The target is the ascorbate-specific PTS system EIIA component from Bacillota.

Target sequence: MLEELVNTEDIELGLQTNDWEDAIRKSSRRLLEKGAIEQRYVESMIDVVKETGPYFVLGNHIALAHTRPENGATKLGMSFTTLNPPIEFGSENFDPIKLIITFSATDSKAHLLVMSELASILSDEEILEELFRSKTEEAFLSTLINALDE

Starting antibody Fv, with heavy chain (HC) and light chain (LC) each numbered sequentially: VH: QVQLVQSGAEVKKPGSSVKVSCKASGGNFRNFTDGWVRQAPGQGLEWVGSVASADGTANYARKFQGRVTITADKSSNIAYMELTSLRFEDTAVYYCARSNPLFREYPDNNGHMLFDVWGQGTTVTVSS VL: QSALTQPPSASGSPGQSVTISCTGTYNDVEWVDRVSWYQQHAGKVPKLMIFEADIRPSGVPDRFSGSKSGNTASLTVSGLQAEDEADYYCSSYSSSDGVLVFGGGTKLTVL

Co-folded model of the target and the binder:
């Protein structure tokens, strides 16, 4: 599933941003361009963080930027954005954020399938460090795909 | 990478109470659901209840309603299950289990109860 | 009480396929879409093998598969091996009620 969803055009390395809101806006650009999300989806993600705090900061300096599909998700999409410098999202123990994974899904089963594949990657610190060190989108993608092959 | 370590075995008399703890260590995620599942000797798995760490919302199996309290202390990363008015049939191994927060789609729902991490179990024996 | 019914036992010879059923009535009509399967070896903790009827977590061998048809969920173990001998439990949950049930369990014997 994941290897069919992401290509090098969905990966952006070393993005410079001003703060967490700017990071969400800039990291959402790929899914906006693909038509996987609408601008109101981006605004919804920002609003949820303002209302509830950084609920999608997962750990290991990773954020999974997403919100409810009725707020503007139109198809399944995923992008990966590394931040340089890393950015504070207000998470007590998991700041600063080095990687934003921007995600949209239109149904619960697709969401869970993709998350199951991501969980194996995100739980392996050696794979994460290799992803953080990637110099090219091709290297990042190769690391991601190879991690899925077990 | 999350590990769930439970408190030690307990021997209790009928009519008393037991409180089992479950401490999570390691792991990369917050905002999880902790479930409690018991297994009497030679019997199957039985869900007792669960608690969402984000807001403390707890749900219980109907047969335990009124006798069980499940709580989570987010700051210490410890969950608790307390069962009162113990009976002989409450003798079982009590497991804590955790649903991966990636399976919780949004902050304002109960999430999916998919227990992928389990504690070692706590044997509770009710005898006179 | 479990609202999910499993056969109490199943058996097969090495290399064969065995299918374990999970049937029942649950207040949520979509319960079959939310079925999980757990494997438990004697004296061990349960392990999640399948969730959402047919999704296999990373690290679970592909000889374990889940399916659904009508009001029945099924776990199929193909290429049966001695280490597959264990108890298998289905579960499902109601998102509206926040509750979960397990089936009664199936003891799988490898002959």
């Amino acid at each position: 599933m994941l290897e069919e969803l992401v290509n090098t055009e969905d990966i952006e390395l070393g993005l410079q941003t001003n703060d967490w809101e700017d990071a969400i806006r800039k990291s959402s650009r790929r899914l906006l361009e693909k038509g996987a999300i609408e601008q109101r989806y981006v605004e919804s993600m920002i609003d949820v963080v303002k209302e509830t705090g950084p609920y999608f900061v997962l750990g290991n300096h990773i954020a999974l930027a997403h919100t409810r599909p009725e707020n503007g998700a139109t198809k399944l999409g995923m992008s990966f954005t590394t931040l340089n410098p890393p950015i504070e999202f207000g998470s007590e123990n998991f700041d600063p954020i080095k990687l934003i994974i921007t995600f949209s899904a239109t149904d619960s089963k697709a969401h869970l399938l993709v998350m199951s594949e991501l969980a194996s990657i995100l739980s392996d610190e050696e794979i994460l460090e290799e992803l953080f060190r990637s110099k090219t989108e091709e290297a990042f993608l190769s690391t991601l795909i190879n991690a899925l092959d077990e | 990478q999350v590990q769930l370590v439970q408190s030690g075995a307990e021997v209790k008399k009928p009519g008393s109470s037991v409180k089992v703890s479950c401490k999570a260590s390691g792991g990369n995620f917050r905002n999880f659901t902790d479930g409690w599942v018991r297994q009497a000797p030679g019997q199957g798995l039985e869900w007792v209840g669960s608690v969402a760490s984000a807001d403390g919302t707890a749900n219980y199996a109907r047969k335990f309603q009124g006798r069980v309290t499940i709580t989570a202390d987010k700051s210490s990363n410890i969950a608790y299950m307390e069962l009162t008015s113990l009976r002989f049939e409450d003798t079982a191994v009590y497991y804590c289990a955790r649903s991966n927060p990636l399976f919780r789609e949004y902050p304002d729902n109960n999430g999916h109860m998919l227990f992928d991490v389990w504690g070692q179990g706590t044997t509770v024996t009710v005898s006179s | 009480q479990s609202a999910l019914t499993q056969p109490p036992s199943a058996s097969g010879s090495p290399g064969q396929s065995v299918t374990i059923s999970c049937t029942g009535t649950y207040n949520d009509v979509e319960w079959v879409d939310r079925v999980s399967w757990y494997q438990q070896h004697a004296g061990k903790v349960p392990k999640l093998m399948i969730f959402e009827a047919d999704i296999r977590p990373s690290g679970v061998p592909d000889r374990f598969s889940g399916s659904k048809s009508g009001n029945t969920a099924s776990l199929t173990v193909s290429g049966l091996q001695a280490e597959d001998e264990a108890d298998y439990y289905c579960s499902s949950y109601s998102s509206s009620d926040g509750v979960l049930v397990f089936g009664g369990g199936t003891k799988l014997t490898v002959l």

All structures here are modelled, and every effect on binding is a prediction drawn from them, not a measurement.

Could leucine in place of HC Glu105, aspartate in place of HC Asn109, leucine in place of HC Met113 and serine in place of LC Asp97 boost affinity for the target?

Prediction: Yes, they likely boost binding, and this mutant becomes the working design. In CDR-H3, HC Leu105 gives up the glutamate's hydrogen bond to target Ser108, keeps the backbone bond to His66 and rests against His111 and Leu112, a surface that plausibly suits a nonpolar side chain. HC Asp109 forms a new salt bridge with target Arg68, and HC Tyr106 gains a hydrogen bond to His111. The other two positions make no lasting contact, and the credit cannot be divided.

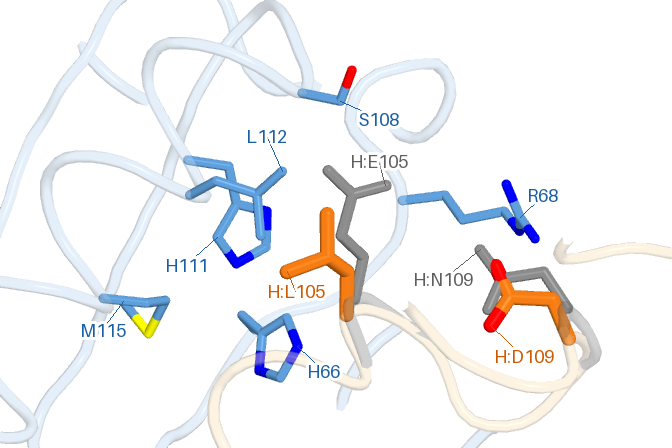
HC Leu105 and HC Asp109 near target His66, Arg68, His111 and Leu112, with old side chains gray, new ones orange and target residues blue. Each close-up shows one of several predicted models, with close polar atoms joined by dashes; the description keeps to bonds found in a majority of the models.

What do glutamate in place of HC Asn28, valine in place of HC Phe29 and arginine in place of LC Phe51 do to the interaction?

Prediction: They loosen it greatly, leaving no reliable bound arrangement. In the working design, HC Asn28 of CDR-H1 hydrogen-bonds to target Asn60 and the backbone of Leu122 and Ser123. HC Phe29 lies against target Leu58 and Leu122, and the framework residue LC Phe51 against Leu112 and Ser116. Shrinking one ring and replacing the other with a charge may strip cover from these leucines.

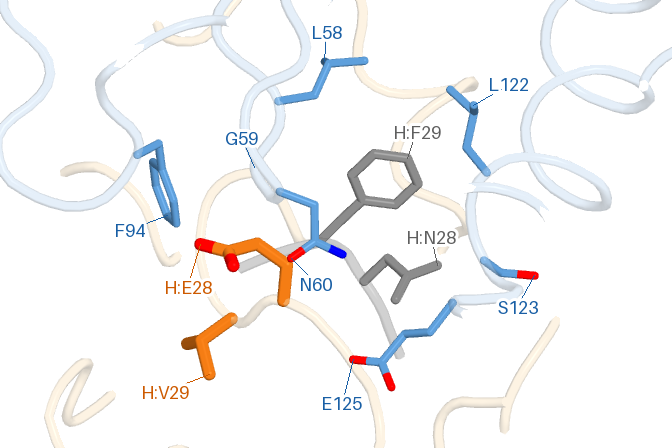
HC Glu28 and HC Val29, laid onto the earlier pose, near target Leu58, Asn60, Leu122 and Ser123.

How do glutamate in place of HC Leu102, methionine in place of HC Tyr106 and glycine in place of HC Pro107 affect binding strength?

Prediction: Binding strength falls sharply, and no trustworthy pose emerges. HC Leu102 normally sits among target Leu58, Met115, Leu118 and Ala119, where burying a carboxylate should be costly. Methionine cannot reproduce the hydrogen bond from HC Tyr106 to target His111, and glycine removes the proline ring that meets target Tyr55, perhaps also making CDR-H3 floppier.

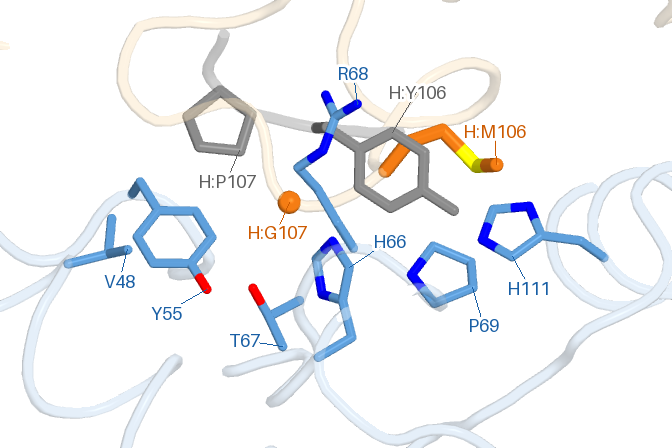
HC Met106 and HC Gly107 with target Tyr55, His66, Arg68 and His111.

Do tyrosine in place of HC Gly27, glutamine in place of HC Asn31, proline in place of HC Leu102 and aspartate in place of HC Tyr106 help or harm?

Prediction: They harm binding badly, and the antibody cannot be placed with confidence. HC Gly27 only grazes target Ser123 and Glu125, while HC Asn31 bonds to the backbone of Val57. The CDR-H3 changes seem likelier culprits. Proline lacks leucine's reach into the nonpolar patch, and aspartate cannot match the ring that spans target His66 through Pro69.

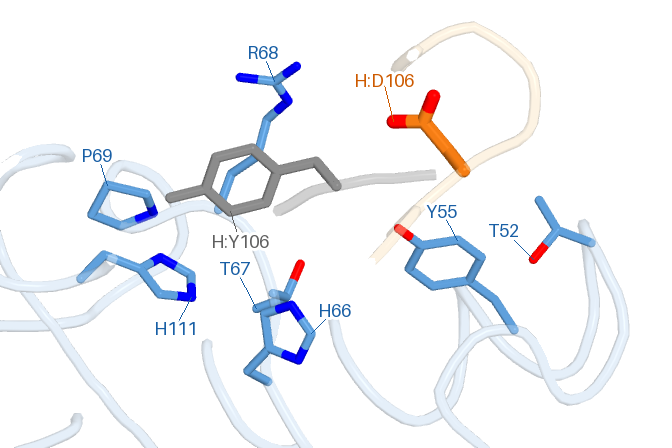
HC Asp106, laid onto the earlier pose, beside target His66, Thr67, Arg68, Pro69 and His111.

Does the mutant with leucine in place of HC Phe29, methionine in place of HC Ala52 and lysine in place of HC Arg104 bind more tightly than the working design?

Prediction: No, about as tightly, so it is not kept. HC Leu29 still touches target Leu58 but no longer Leu122. The backbone hydrogen bond between HC position 104 and target Tyr55 disappears, and HC position 52 stays off the target. A sizeable nonpolar group against Leu58 may be enough here.

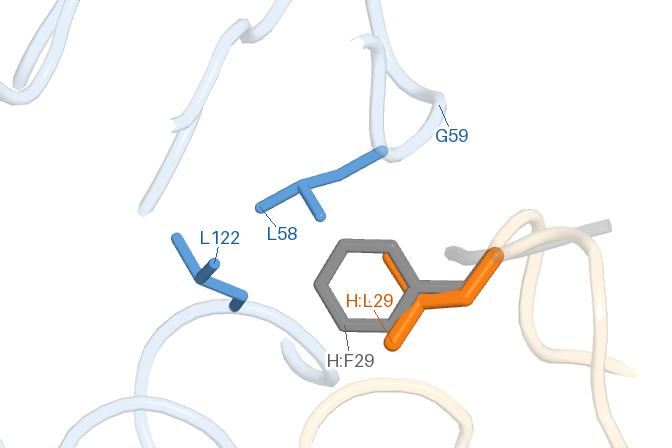
HC Leu29 with target Leu58, Gly59 and Leu122.

If we introduce proline in place of HC Asn28 and glycine in place of LC Asp54, should we expect improvement?

Prediction: No, expect no meaningful change, and the working design stays. HC Pro28 loses the asparagine's hydrogen bonds but still nestles against target Asn60, Leu122, Ser123 and Leu128. LC Gly54 gives up a salt bridge with target Lys109. These polar links appear dispensable, perhaps because water competes for them.

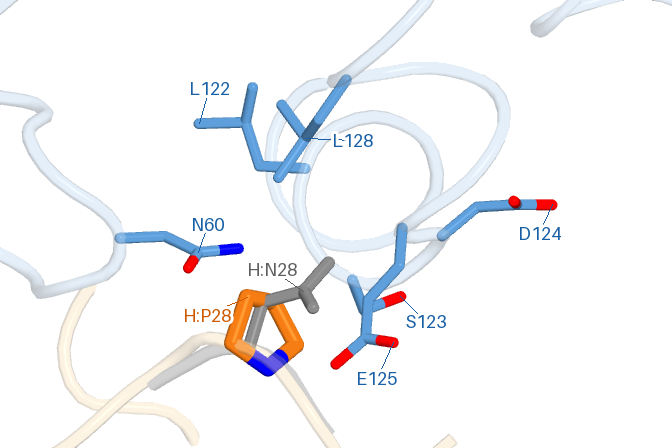
HC Pro28 with target Asn60, Leu122, Ser123 and Leu128.

Could lysine in place of HC Asn28 and leucine in place of HC Tyr106 raise affinity?

Prediction: No, they likely reduce it, and the mutant is set aside. Unlike proline, HC Lys28 leaves the site around target Asn60 and Leu122, touching Phe94 instead. HC Leu106 meets target Tyr55 and Arg68 but loses His66, Thr67, Pro69 and His111, while HC Leu105 slips off Leu112. Either substitution could be responsible.

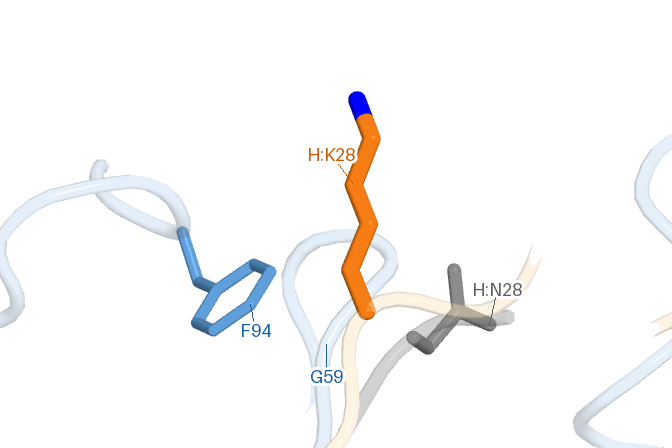
HC Lys28 near target Gly59 and Phe94, with the old binder laid onto the new pose.

What does aspartate in place of HC Asn31 do to the interaction?

Prediction: It tightens the interaction, and the substitution joins the working design. The asparagine's hydrogen bond to the backbone of target Val57 is lost, and the aspartate makes no lasting contact. The gain belongs to this substitution alone, but the contacts do not explain it.

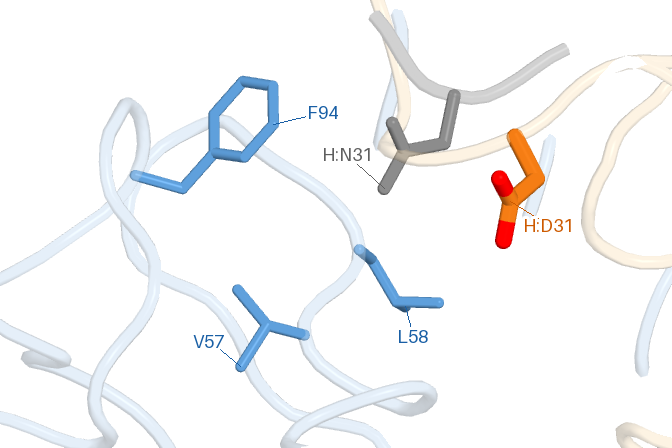
HC Asp31 near target Val57, Leu58 and Phe94.

What is the impact on binding strength of asparagine in place of HC Phe29, proline in place of HC Leu102, isoleucine in place of HC Pro107 and asparagine in place of HC Asp108?

Prediction: Binding strength drops steeply, with no dependable pose. HC Phe29 and HC Leu102 both cover target Leu58, so their replacements probably weaken that patch from both sides. Moving a proline within CDR-H3 may reshape the loop that meets target Tyr55, and neutral HC Asn108 cannot keep the salt bridge with Arg68.

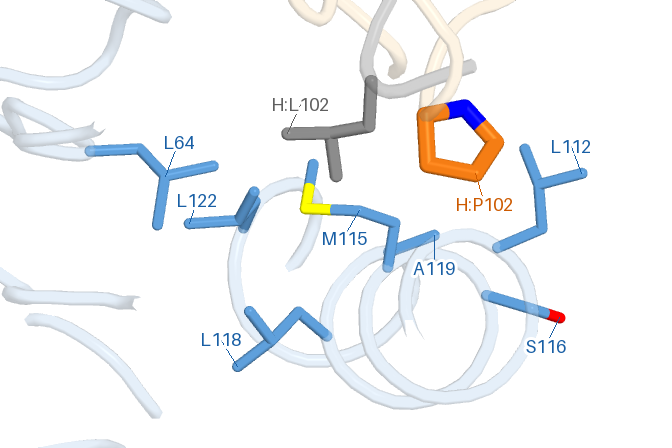
HC Pro102 with target Met115, Leu118, Ala119 and Leu122.

Do glutamate in place of HC Arg30, isoleucine in place of HC Ala52 and asparagine in place of LC Asp33 help or harm?

Prediction: They help binding, and all are carried forward. HC Glu30 keeps the arginine's contact with target Phe94, adding a hydrogen bond to Ser91 and a backbone-to-backbone bond with Leu58, although HC Gln1 loses its backbone bond to Ser123. The other two positions have no stable contact. A better-seated CDR-H1 is a plausible cause, but glutamate is not tested alone.

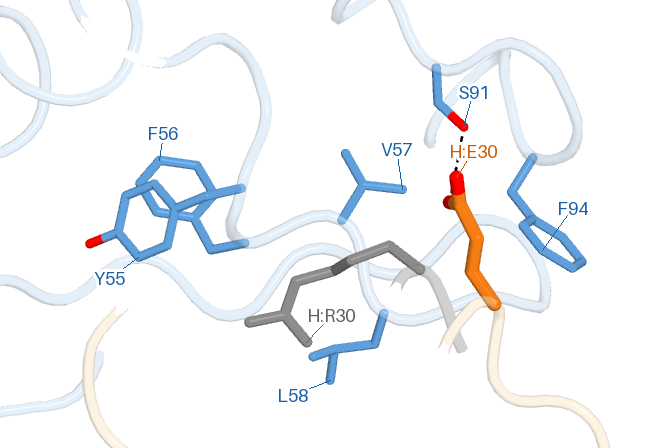
HC Glu30 with target Leu58, Ser91 and Phe94.

Does the mutant with tyrosine in place of HC Phe103 and histidine in place of LC Pro57 bind more tightly than the working design?

Prediction: Yes, more tightly, and it becomes the working design. HC Tyr103 lies on the target helix at Leu112, Met115 and Ser116, just as phenylalanine does, and LC position 57 makes no persistent contact before or after. The aromatic packing is preserved, but nothing in the contacts accounts for the gain.

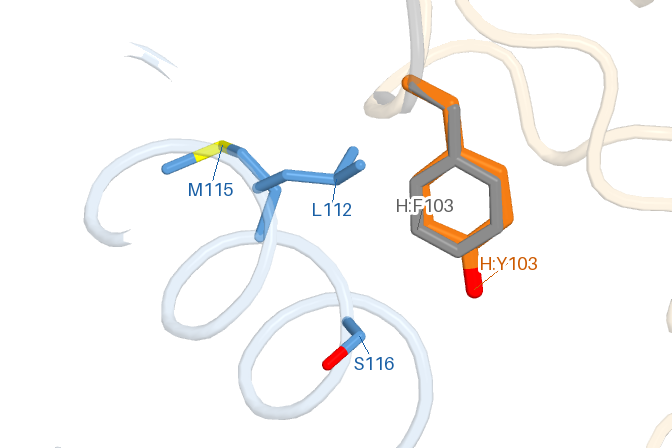
HC Tyr103 with target Leu112, Met115 and Ser116.

If we introduce threonine in place of LC Val99, should we expect the binder to improve?

Prediction: No, expect essentially the same binding, so valine stays. Neither residue engages the target from this CDR-L3 position, and their similar shapes probably leave the loop undisturbed.

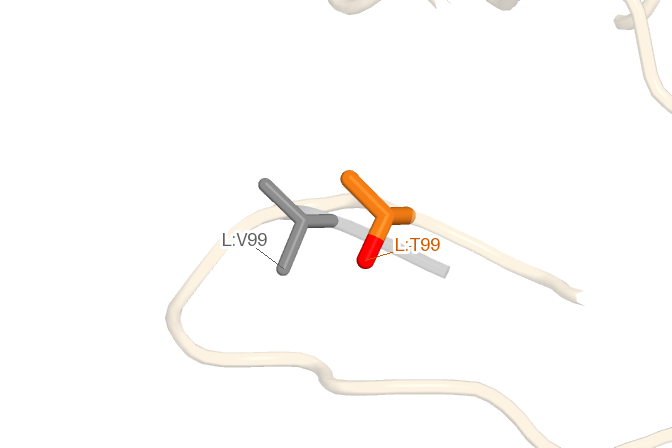
LC Thr99, with no target residue close enough to be drawn.

Could tryptophan in place of HC Glu30, tryptophan in place of HC Leu102 and phenylalanine in place of HC Leu114 boost affinity?

Prediction: No, they likely reduce it severely, and none is kept. HC Trp102 retains leucine's partners and also reaches target Leu64 and Leu122, but the surrounding fit suffers. HC Trp30 moves to target Pro54 and Tyr55, losing the backbone bond with Leu58, and HC Phe114 only brushes Leu112. HC Asn28 loses its bond to target Leu122, as does HC Tyr106 to His111. The extra bulk may push the loops out of position.

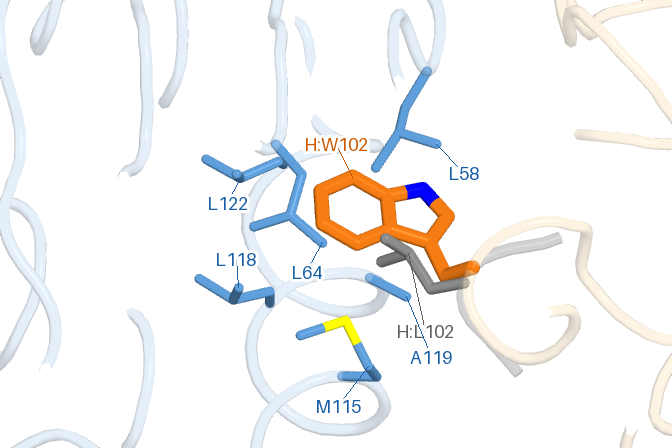
HC Trp102 with target Leu58, Leu64, Met115, Leu118, Ala119 and Leu122.

What do aspartate in place of HC Tyr103 and proline in place of HC Tyr106 do to the interaction?

Prediction: They loosen it greatly, so the working design stands. HC Asp103 keeps target Leu112 but loses Met115 and Ser116. HC Pro106 touches target Val48, Tyr55 and Thr67, abandoning His66, Arg68, Pro69 and His111. HC Leu102 also loses target Leu118, and HC Leu105 parts from His66 and His111, suggesting that the rings help seat the whole loop.

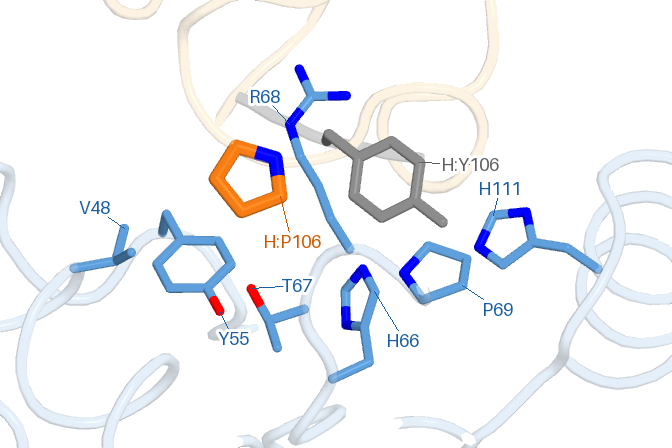
HC Pro106 with target Val48, Tyr55, His66, Thr67 and His111.

The best design overall is the mutant that adds HC Tyr103 and LC His57. It also carries HC Glu30, HC Asp31, HC Ile52, HC Leu105, HC Asp109, HC Leu113, LC Asn33 and LC Ser97. It is predicted to bind far better than the starting antibody, with moderate confidence in its interface.

Final sequence: VH: QVQLVQSGAEVKKPGSSVKVSCKASGGNFEDFTDGWVRQAPGQGLEWVGSVISADGTANYARKFQGRVTITADKSSNIAYMELTSLRFEDTAVYYCARSNPLYRLYPDDNGHLLFDVWGQGTTVTVSS VL: QSALTQPPSASGSPGQSVTISCTGTYNDVEWVNRVSWYQQHAGKVPKLMIFEADIRHSGVPDRFSGSKSGNTASLTVSGLQAEDEADYYCSSYSSSSGVLVFGGGTKLTVL

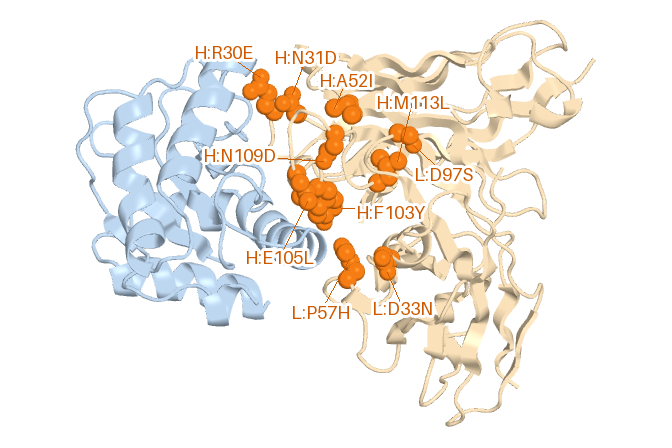
The whole final complex, with the target pale blue, the binder pale orange and side chains that differ from the start as orange spheres.

The predictions favor an interface carried by CDR-H3. They point to leucine at HC 102 for target Leu58, Met115, Leu118 and Ala119, an aromatic ring at HC 103 along the helix, and tyrosine at HC 106 across His66 through Pro69 with a hydrogen bond to His111. Leucine at HC 105, proline at HC 107 and an acidic side chain facing target Arg68 support these. In the final model that salt bridge comes from HC Asp108, while the one from HC Asp109 does not persist.

In CDR-H1, the models favor a compact residue at HC 28, phenylalanine or leucine at HC 29, glutamate at HC 30 and aspartate at HC 31. LC Phe51 and LC Ile55 add nonpolar cover at target Leu112 and Leu113, whereas the salt bridge to Lys109 looks optional.

The predictions argue against charges on the nonpolar patches, long charged side chains at HC 28, and proline or tryptophan at HC 102. Every mutant that replaces HC Leu102 or HC Tyr106 is computed to bind less well, though always with other substitutions present, so both are best left in place.